# Editing an antibody Fv against a DUF5710 domain-containing protein

The target was a DUF5710 domain-containing protein from unclassified Gammaproteobacteria.

Target sequence: MEVTKTLLAGKSGTKRYLREYGDNLYCVRYRQDKEKGKRYTTVELIVDEGQLFKGYYQEVHGPHPTQNVNLQIEFSEFELRDRVKAAGARWDKAKKLWELPFYKVKKLGLESRMVNNNPKIHG

Starting Fv, numbered sequentially along each chain: VH: QVQLKESGPGLVAPSQSLSITCTVSGFSRTRPTRNWVRQPPEKGLEWLGMIYSNGVEFYNSALKSRLSITKDNSKSQVFLKMNSLQTDDTARYYCAMSVFFNIIEYWGQGTLVTVSA VL: NIMMTQSPSSLAVSAGEKVTMSCKSSQSVLGDFLRKQRLAWYQQKPGQSPKLLIYWASTRASGVPDRFTGSGSGTDFTLTINSVQTEDLAVYYCHQYLEDHTFGGGTKLEIK

The predicted pose of the binder on its target:
Amino acid sequence: MEVTKTLLAGKSGTKRYLREYGDNLYCVRYRQDKEKGKRYTTVELIVDEGQLFKGYYQEVHGPHPTQNVNLQIEFSEFELRDRVKAAGARWDKAKKLWELPFYKVKKLGLESRMVNNNPKIHG
Amino acid sequence: QVQLKESGPGLVAPSQSLSITCTVSGFSRTRPTRNWVRQPPEKGLEWLGMIYSNGVEFYNSALKSRLSITKDNSKSQVFLKMNSLQTDDTARYYCAMSVFFNIIEYWGQGTLVTVSA
Amino acid sequence: NIMMTQSPSSLAVSAGEKVTMSCKSSQSVLGDFLRKQRLAWYQQKPGQSPKLLIYWASTRASGVPDRFTGSGSGTDFTLTINSVQTEDLAVYYCHQYLEDHTFGGGTKLEIK
């Protein structure tokens, strides 16, 4: 069957397929078989996806933006402590460290305060 | 485990706009679609809309003129904006995730938004 | 827009009894391409978020007990709980996900 047109999901004409197949829709293909005199519409779905290798995201991009990371803030640094608390940081009594999502740590410019991080291979 | 957390304003005055953030964590192996659903106190569920990973949006046609759904994939966040709030927009607002075939599978705890003068 | 109507609005039964509740749609919820009934059932316990029970009208979601059974086609659908447990106290919602996602008004289940 010869492919005559391919529409990637999100292109004009794909919304009705997205409504039924969902976000795993990769493309819609139009096909023909001139010997049989027939036309076909086929869809391709992503059925599985993953990192190219374990830890790929962390290796290439660092912590995921929503990943909680640990910050070291000295006991005497009241102003900094109040800033991270206002951003939603949680005190971890066992570790004696503040937990905050990475995107907020980056927004506050506190990457240098990150400690006890997992290796880049493990998120 | 996939987790969804909504963050919103709590109290909003009538005629103002609502903005709610949904943050997803726990990494999915699929392309999850984020949905917004609300529930007024002691009432049923109302779907508001959804956004796909590719940016395609669908809205509840009755509310479409007041709604905007956007995303920031780099922060794993989806945003709901709703304009011209009235007291009957008081509800718990849920972020919910579809994994396959638009089946809504995972729900956040929701955030209560009260619209009061 | 597809309207979803649930009945009864509430019921009370003793533990161990069989419960049946109805969901009717204003039009077919059969998919155009997949030919699946795009109907789901949700359980919402007091103070909790909804939990998916059934999708495609009759397929149980992972971890849902066998006592929950979905059936029906076209515009008429049924959720059955064959032997109600005390932990089944909840409001049950049907949901169509063919177009504009609509929920039914809910059926409140109470345990005597």
């Amino acid at each position: 069957m010869e492919v005559t047109k391919t529409l990637l999901a999100g292109k004009s004409g794909t919304k009705r397929y997205l409504r039924e197949y969902g976000d795993n829709l990769y493309c819609v293909r139009y096909r023909q078989d001139k010997e049989k005199g027939k036309r076909y519409t086929t869809v391709e779905l992503i059925v599985d996806e993953g990192q190219l290798f374990k830890g790929y995201y962390q290796e290439v991009h660092g912590p995921h933006p929503t990943q909680n990371v640990n910050l070291q803030i000295e006991f005497s640094e009241f102003e900094l402590r109040d800033r991270v608390k206002a951003a939603g940081a949680r005190w971890d009594k066992a570790k004696k460290l503040w937990e905050l999502p990475f995107y907020k740590v980056k927004k506050l410019g506190l990457e240098s305060r990150m400690v006890n991080n997992n290796p880049k291979i493990h998120g | 485990q996939v987790q969804l957390k909504e963050s919103g304003p709590g109290l909003v005055a009538p005629s103002q706009s609502l903005s709610i953030t949904c943050t997803v964590s726990g990494f999915s192996r699929t392309r999850p679609t984020r949905n917004w659903v609300r529930q007024p106190p002691e009432k049923g569920l109302e779907w508001l809309g959804m956004i796909y990973s590719n940016g395609v949006e669908f809205y509840n046609s009755a509310l479409k003129s007041r709604l905007s759904i956007t995303k920031d994939n780099s922060k794993s966040q989806v945003f709901l904006k709703m304009n011209s709030l009235q007291t009957d927009d008081t509800a718990r607002y849920y972020c919910a995730m579809s994994v396959f075939f638009n089946i809504i599978e995972y729900w956040g705890q929701g955030t209560l938004v009260t619209v009061s003068a | 827009n597809i309207m979803m109507t649930q009945s009864p609005s509430s019921l009370a039964v003793s533990a161990g009894e069989k419960v049946t509740m109805s969901c009717k749609s204003s039009q077919s919820v059969l998919g155009d391409f997949l030919r699946k009934q795009r109907l789901a059932w949700y359980q919402q316990k007091p103070g909790q978020s909804p939990k998916l029970l059934i999708y495609w009208a009759s397929t149980r979601a992972s971890g849902v007990p066998d006592r929950f059974t979905g059936s029906g086609s076209g515009t008429d659908f049924t959720l059955t709980i064959n032997s109600v447990q005390t932990e089944d106290l909840a409001v049950y919602y049907c949901h169509q996900y063919l177009e504009d996602h609509t929920f039914g008004g809910g059926t409140k289940l109470e345990i005597k």

All structures and binding effects described here were predicted by a model, and none is an experimental finding.

## The CDR-H1 edge and the target helix

In round 1, heavy Phe27→Asn + heavy Arg31→Asn + light Gly31→Tyr gave a complex predicted to form less readily. Heavy Arg31, in CDR-H1, had rested against target Asp23 and Ile46 and formed a salt bridge with target Glu49, which neutral asparagine could not reproduce. The other two positions had contributed little contact. The variant could not be placed reliably, so the cause remained uncertain.

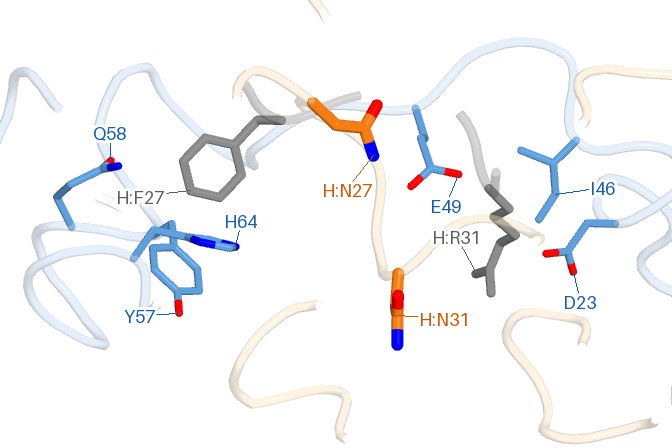
Heavy Arg31→Asn + heavy Phe27→Asn, overlaid on the parent's pose near target Asp23, Ile46 and Glu49, with old side chains gray, new ones orange and target residues blue. The close-ups each come from a single predicted structure, whose polar contacts are dashed; the discussion ignores those that don't recur across predictions.

After heavy Phe27→Trp + heavy Arg29→Lys + light Leu34→Gly in round 2, the modelled interface was plausibly less stable. Light Leu34, in CDR-L1, had covered target Glu20 and Tyr21 and hydrogen-bonded to Glu20 through its backbone. Glycine may have sacrificed that cover and loosened the loop, but no dependable pose emerged, and the heavy edits could also have contributed.

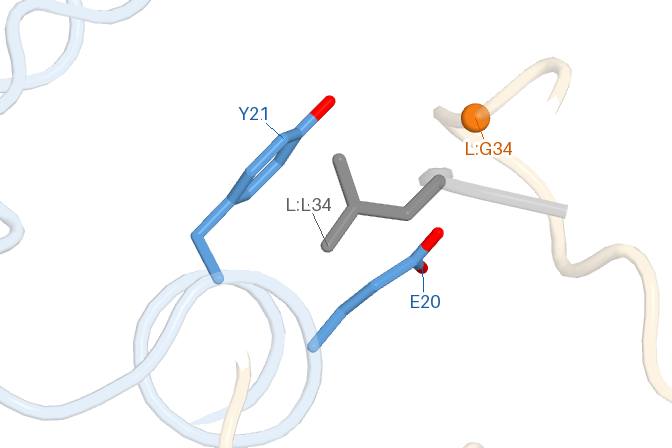
Light Leu34→Gly beside target Glu20 and Tyr21.

Round 3 set heavy Asn54→Asp + light Phe33→Lys + light Glu99→Asp against the parent sequence, and predicted binding was far weaker. The ring of light Phe33 had lain across target Arg16, Tyr17, Glu20 and Tyr21, a stretch of helix that charged lysine probably suited poorly. Heavy Asn54 had hydrogen-bonded to the backbone of target Ala9, while light Glu99 was peripheral. With the variant's position unresolved, no single edit could be blamed.

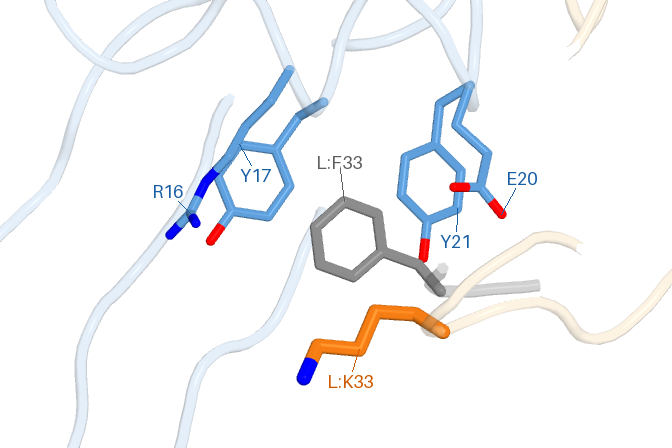
Light Phe33→Lys, overlaid on the parent's pose beside target Arg16, Tyr17, Glu20 and Tyr21.

Predicted affinity was roughly maintained following light Gly31→Leu + light Tyr97→Phe + light Leu98→Val in round 4. Light Leu31 reached target Arg19 and Glu20, while the two CDR-L3 positions stayed marginal. Light Asp32 and Arg38 gained salt bridges to target Arg16 and Glu20, respectively, but heavy Arg31 lost its bridge to target Glu49. Gains and losses apparently balanced, and the edits were not kept.

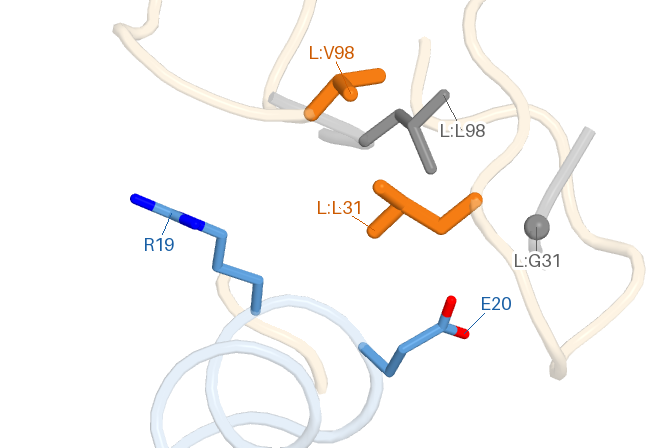
Light Gly31→Leu + light Leu98→Val near target Arg19 and Glu20.

With heavy Arg29→Glu + light Gly31→Tyr in round 5, the complex was expected to form less readily. The original residues had only grazed target Glu49 and Glu20, respectively, and the variant had no trustworthy pose. Glutamate may have repelled target Glu49, or tyrosine may have fitted badly, although the leucine tolerated in round 4 showed that light position 31 had some room.

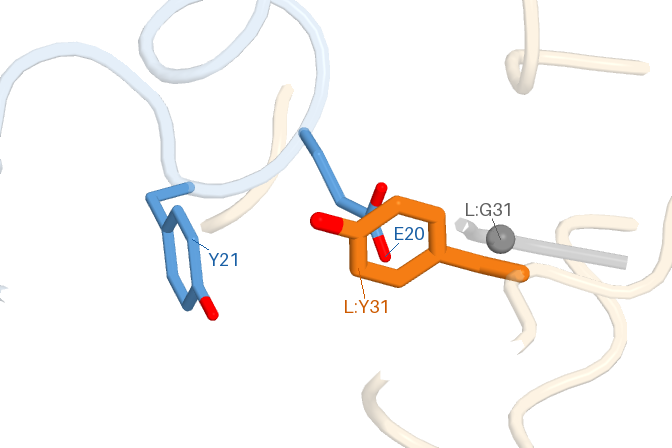
Light Gly31→Tyr, overlaid on the parent's pose near target Glu20 and Tyr21.

The modelled interface after heavy Asn102→His + light Leu34→Asn, in round 6, was plausibly much less stable. Heavy Asn102, in CDR-H3, had hydrogen-bonded to the backbone of target Leu18 and Arg19. Such bonds demand precise geometry, which a histidine ring may not have matched. The light edit also replaced a hydrophobic contact with target Tyr21, however, and no reliable structure separated these explanations.

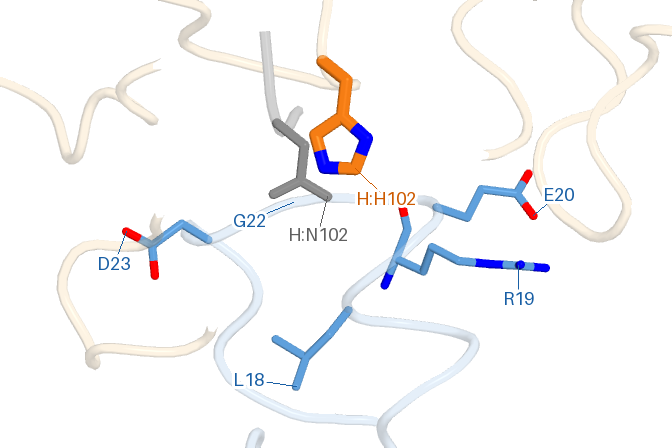
Heavy Asn102→His near target Leu18, Arg19 and Glu20.

## CDR-H2 and CDR-L1

Round 7 compared heavy Asn54→Met with the parent sequence, and predicted binding was stronger. This CDR-H2 position gave up its hydrogen bond to the target Ala9 backbone and instead nestled against target Ala9, Gly10 and Leu18. A flexible, nonpolar side chain evidently suited this small hydrophobic patch. In CDR-H1, heavy Arg29 and Thr30 engaged target Glu49 as heavy Arg31 lost its salt bridge. The variant became the parent sequence.

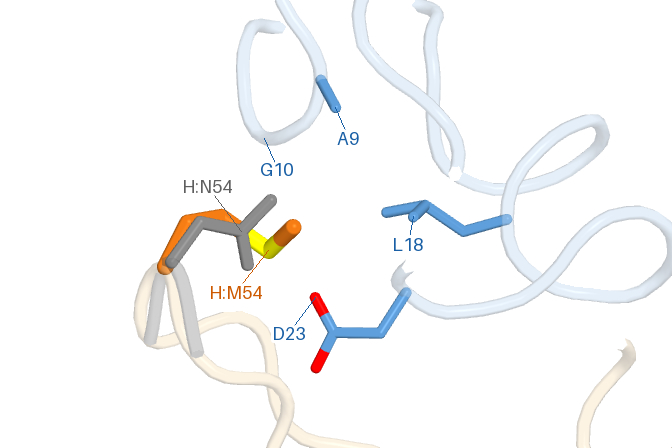
Heavy Asn54→Met beside target Ala9, Gly10 and Leu18.

Following light Leu34→Phe in round 8, computed affinity stayed about level. Both residues touched target Tyr21 and made the same backbone hydrogen bond to target Glu20. The larger ring seemed to add nothing useful, and leucine was retained.

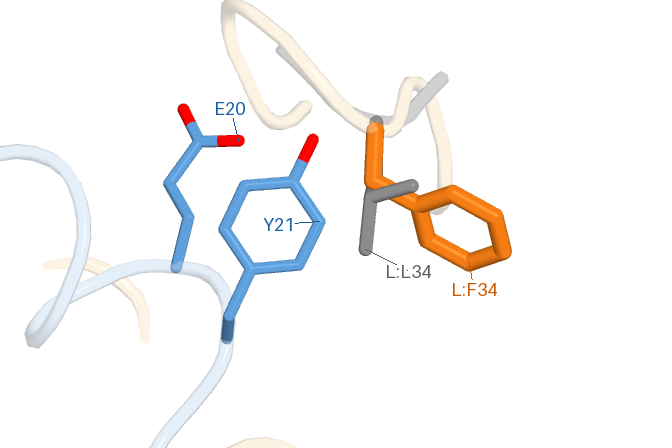
Light Leu34→Phe beside target Glu20 and Tyr21.

When the binder underwent heavy Thr33→Val + heavy Tyr52→Phe + heavy Asn102→Arg in round 9, its complex was predicted to form far less readily. All three original side chains had made hydrogen bonds: heavy Thr33 to target Asp23, heavy Tyr52 to the target Leu18 backbone, and heavy Asn102 to the backbone of target Leu18 and Arg19. The edits removed two hydroxyls and replaced a compact amide with a long cation. No convincing pose showed which change mattered.

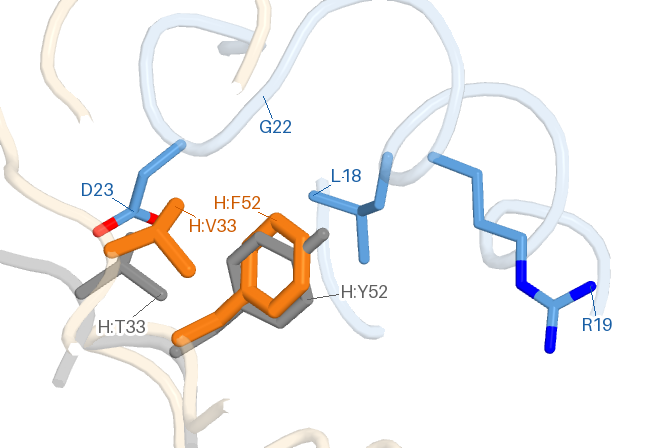
Heavy Tyr52→Phe + heavy Thr33→Val near target Leu18, Arg19, Gly22 and Asp23.

After light Phe33→Leu + light Glu99→Gln in round 10, the modelled interface was plausibly as stable as before. Leucine preserved the ring's contacts with target Arg16, Tyr17, Glu20 and Tyr21, and light position 99 still only brushed target Arg19. Together with round 3, this suggested that light position 33 needed hydrophobic bulk more than aromaticity. Neither edit was adopted.

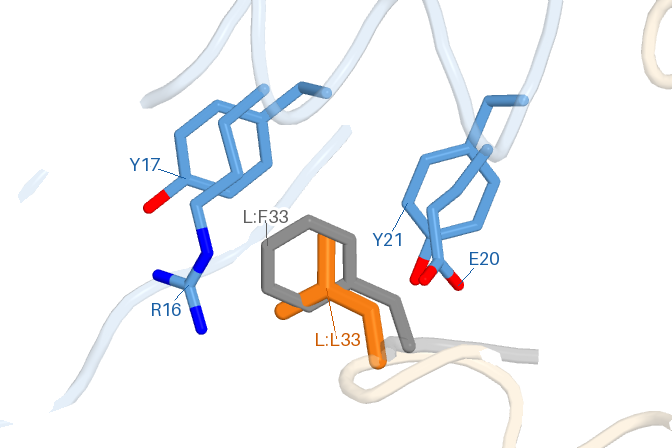
Light Phe33→Leu against target Arg16, Tyr17, Glu20 and Tyr21.

In round 11, heavy Tyr52→Arg + heavy Glu57→Gly was predicted to bind far more weakly than the parent sequence. The tyrosine ring had sat against target Leu18, Gly22 and Asp23, whereas the glutamate had scarcely reached target Lys15. Arginine may have fitted the ring's site poorly, or glycine may have made CDR-H2 too flexible. The variant's placement was too uncertain to tell.

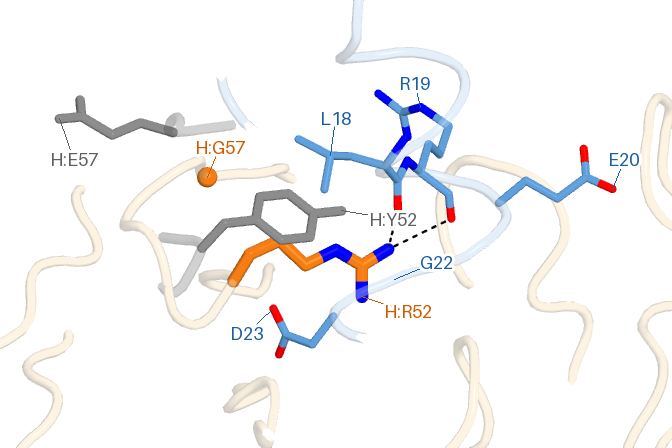
Heavy Tyr52→Arg near target Leu18, Gly22 and Asp23.

Predicted affinity increased following heavy Tyr52→Phe + light Leu34→Thr in round 12. Phenylalanine lost the hydrogen bond to target Leu18 but kept the ring contacts. Threonine retained the backbone bond to target Glu20 and added another through its hydroxyl, while heavy Glu57 gained a backbone bond to target Lys15. Neither edit could be credited alone, but the tyrosine hydroxyl appeared dispensable, shifting suspicion in round 9 toward the other edits. Both edits entered the parent sequence.

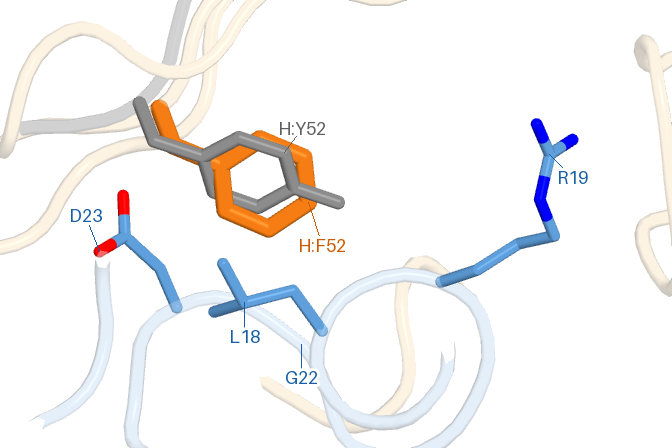
Heavy Tyr52→Phe near target Leu18, Gly22 and Asp23.

With light Gly31→Asp in round 13, the complex was expected to form much less readily. The new carboxylate sat close to that of target Glu20. Light Asp32 lost its backbone bond to that residue, and light Phe33 lost contact with target Arg16 and Tyr17. Since neutral leucine had been tolerated here, charge repulsion probably unsettled the loop.

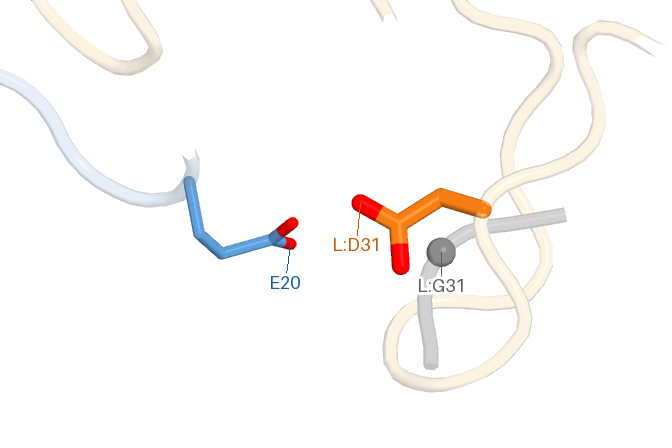
Light Gly31→Asp beside target Glu20.

## The heavy-chain loops around target Arg19, Asp23 and Glu49

After heavy Pro32→Ser + heavy Phe58→Glu + heavy Phe101→Met in round 14, the modelled interface was plausibly more stable. Heavy Glu58 still lay against target Lys15 but now formed a salt bridge with target Arg19, complementing the helix's basic face. Heavy Met101 stayed against target Tyr21, while its backbone hydrogen bond moved from that residue to target Asn24. Heavy Ser32 remained peripheral, although neighboring heavy Thr33 gained a backbone bond to target Asp23. Some other contacts with target Lys15 and Asp23 disappeared. The edits were carried forward together, their individual contributions unknown.

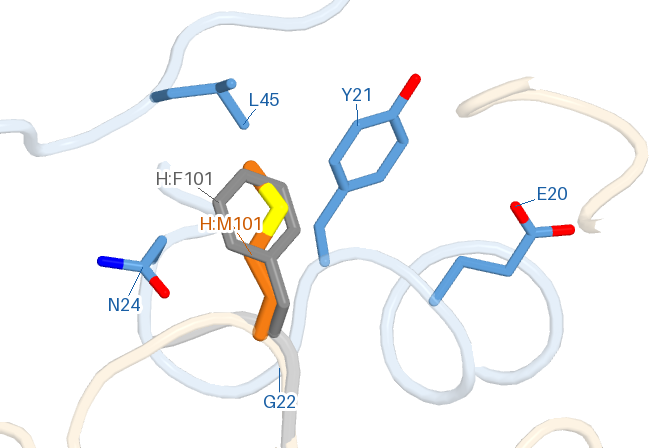
Heavy Phe101→Met near target Tyr21, Gly22 and Asn24, with the earlier binder overlaid on the new pose.

In round 15, heavy Ser53→Thr and the parent sequence were about equivalent in predicted binding. Both residues hydrogen-bonded to target Asp23 through backbone and side chain. The shared hydroxyl presumably did the work, and serine stayed.

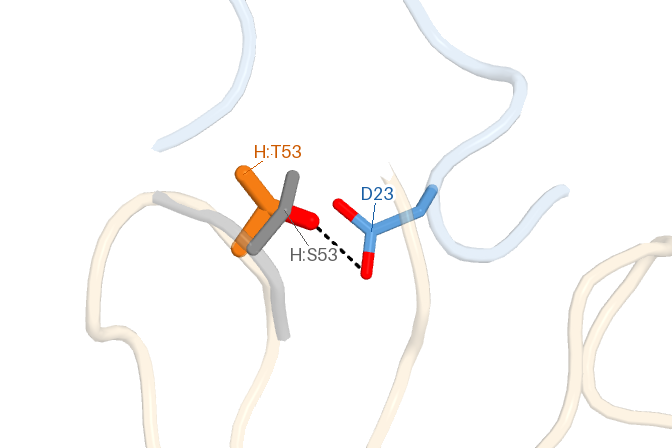
Heavy Ser53→Thr beside target Asp23.

Computed affinity decreased following heavy Arg29→Asp + heavy Thr33→Ile + heavy Val56→Leu in round 16. Aspartate placed a negative charge beside target Glu49. Isoleucine touched target Gly22 and Asp23 but lost threonine's hydrogen bonds to Asp23. Leucine only skimmed target Lys15 and Leu18, where valine had fitted against target Gly10 and Leu18. Any of these changes could have contributed.

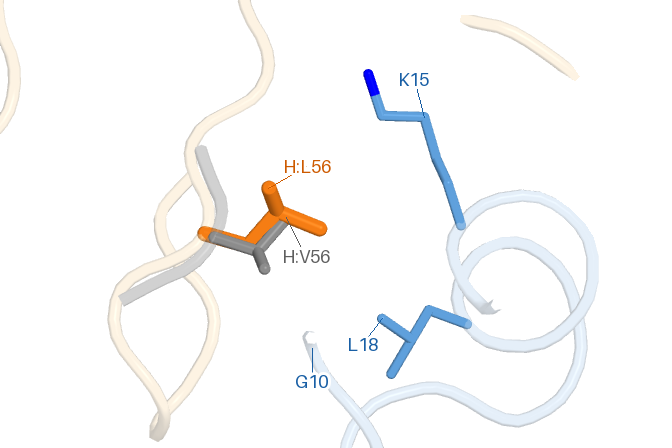
Heavy Val56→Leu near target Gly10, Lys15 and Leu18.

With heavy Thr30→Lys in round 17, the complex was predicted to form about as readily. Threonine's hydrogen bonds to target Glu49 gave way to simple contact, with no salt bridge despite the opposite charges. The contacts did not explain why this cost so little, and the edit was not kept.

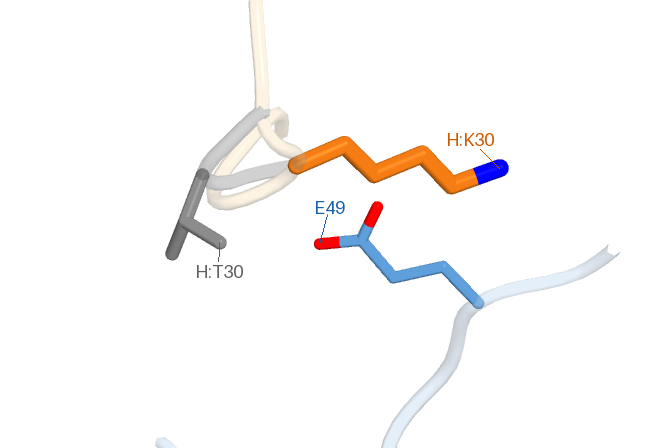
Heavy Thr30→Lys beside target Glu49.

## The interface as a whole

The best design came from round 14 and was predicted to bind far better than the starting Fv, with a confidently modelled interface. It carried heavy Pro32→Ser + heavy Tyr52→Phe + heavy Asn54→Met + heavy Phe58→Glu + heavy Phe101→Met + light Leu34→Thr.

Final sequence: VH: QVQLKESGPGLVAPSQSLSITCTVSGFSRTRSTRNWVRQPPEKGLEWLGMIFSMGVEEYNSALKSRLSITKDNSKSQVFLKMNSLQTDDTARYYCAMSVFMNIIEYWGQGTLVTVSA VL: NIMMTQSPSSLAVSAGEKVTMSCKSSQSVLGDFTRKQRLAWYQQKPGQSPKLLIYWASTRASGVPDRFTGSGSGTDFTLTINSVQTEDLAVYYCHQYLEDHTFGGGTKLEIK

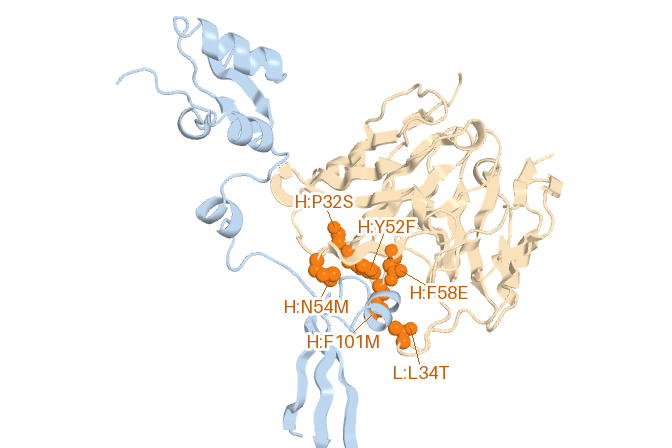
The final complex, with the target pale blue, the binder pale orange and side chains differing from the start as orange spheres.

The predictions favored a binder that gripped the target helix from Lys15 to Tyr21 and the loop following it. Nonpolar side chains suited heavy position 54 against target Ala9, Gly10 and Leu18, the best-isolated gain, as well as heavy position 101 and light position 33 against target Tyr21. Heavy position 52 appeared to need a ring, with or without a hydroxyl.

The favored polar contacts were specific: hydroxyls at heavy positions 33 and 53 for target Asp23, a hydroxyl at light position 34 for target Glu20, glutamate at heavy position 58 for target Arg19, and asparagine at heavy position 102 for the helix backbone. Heavy Arg31 ended in a salt bridge with target Asp23. Most of these preferences rested on combined edits.

The clearest thing to avoid was an acid at light position 31, beside target Glu20. More tentatively, the predictions disfavored acids at heavy position 29, positive charges at heavy position 52 or light position 33, nonpolar replacements for heavy Thr33, and larger replacements for heavy Asn102.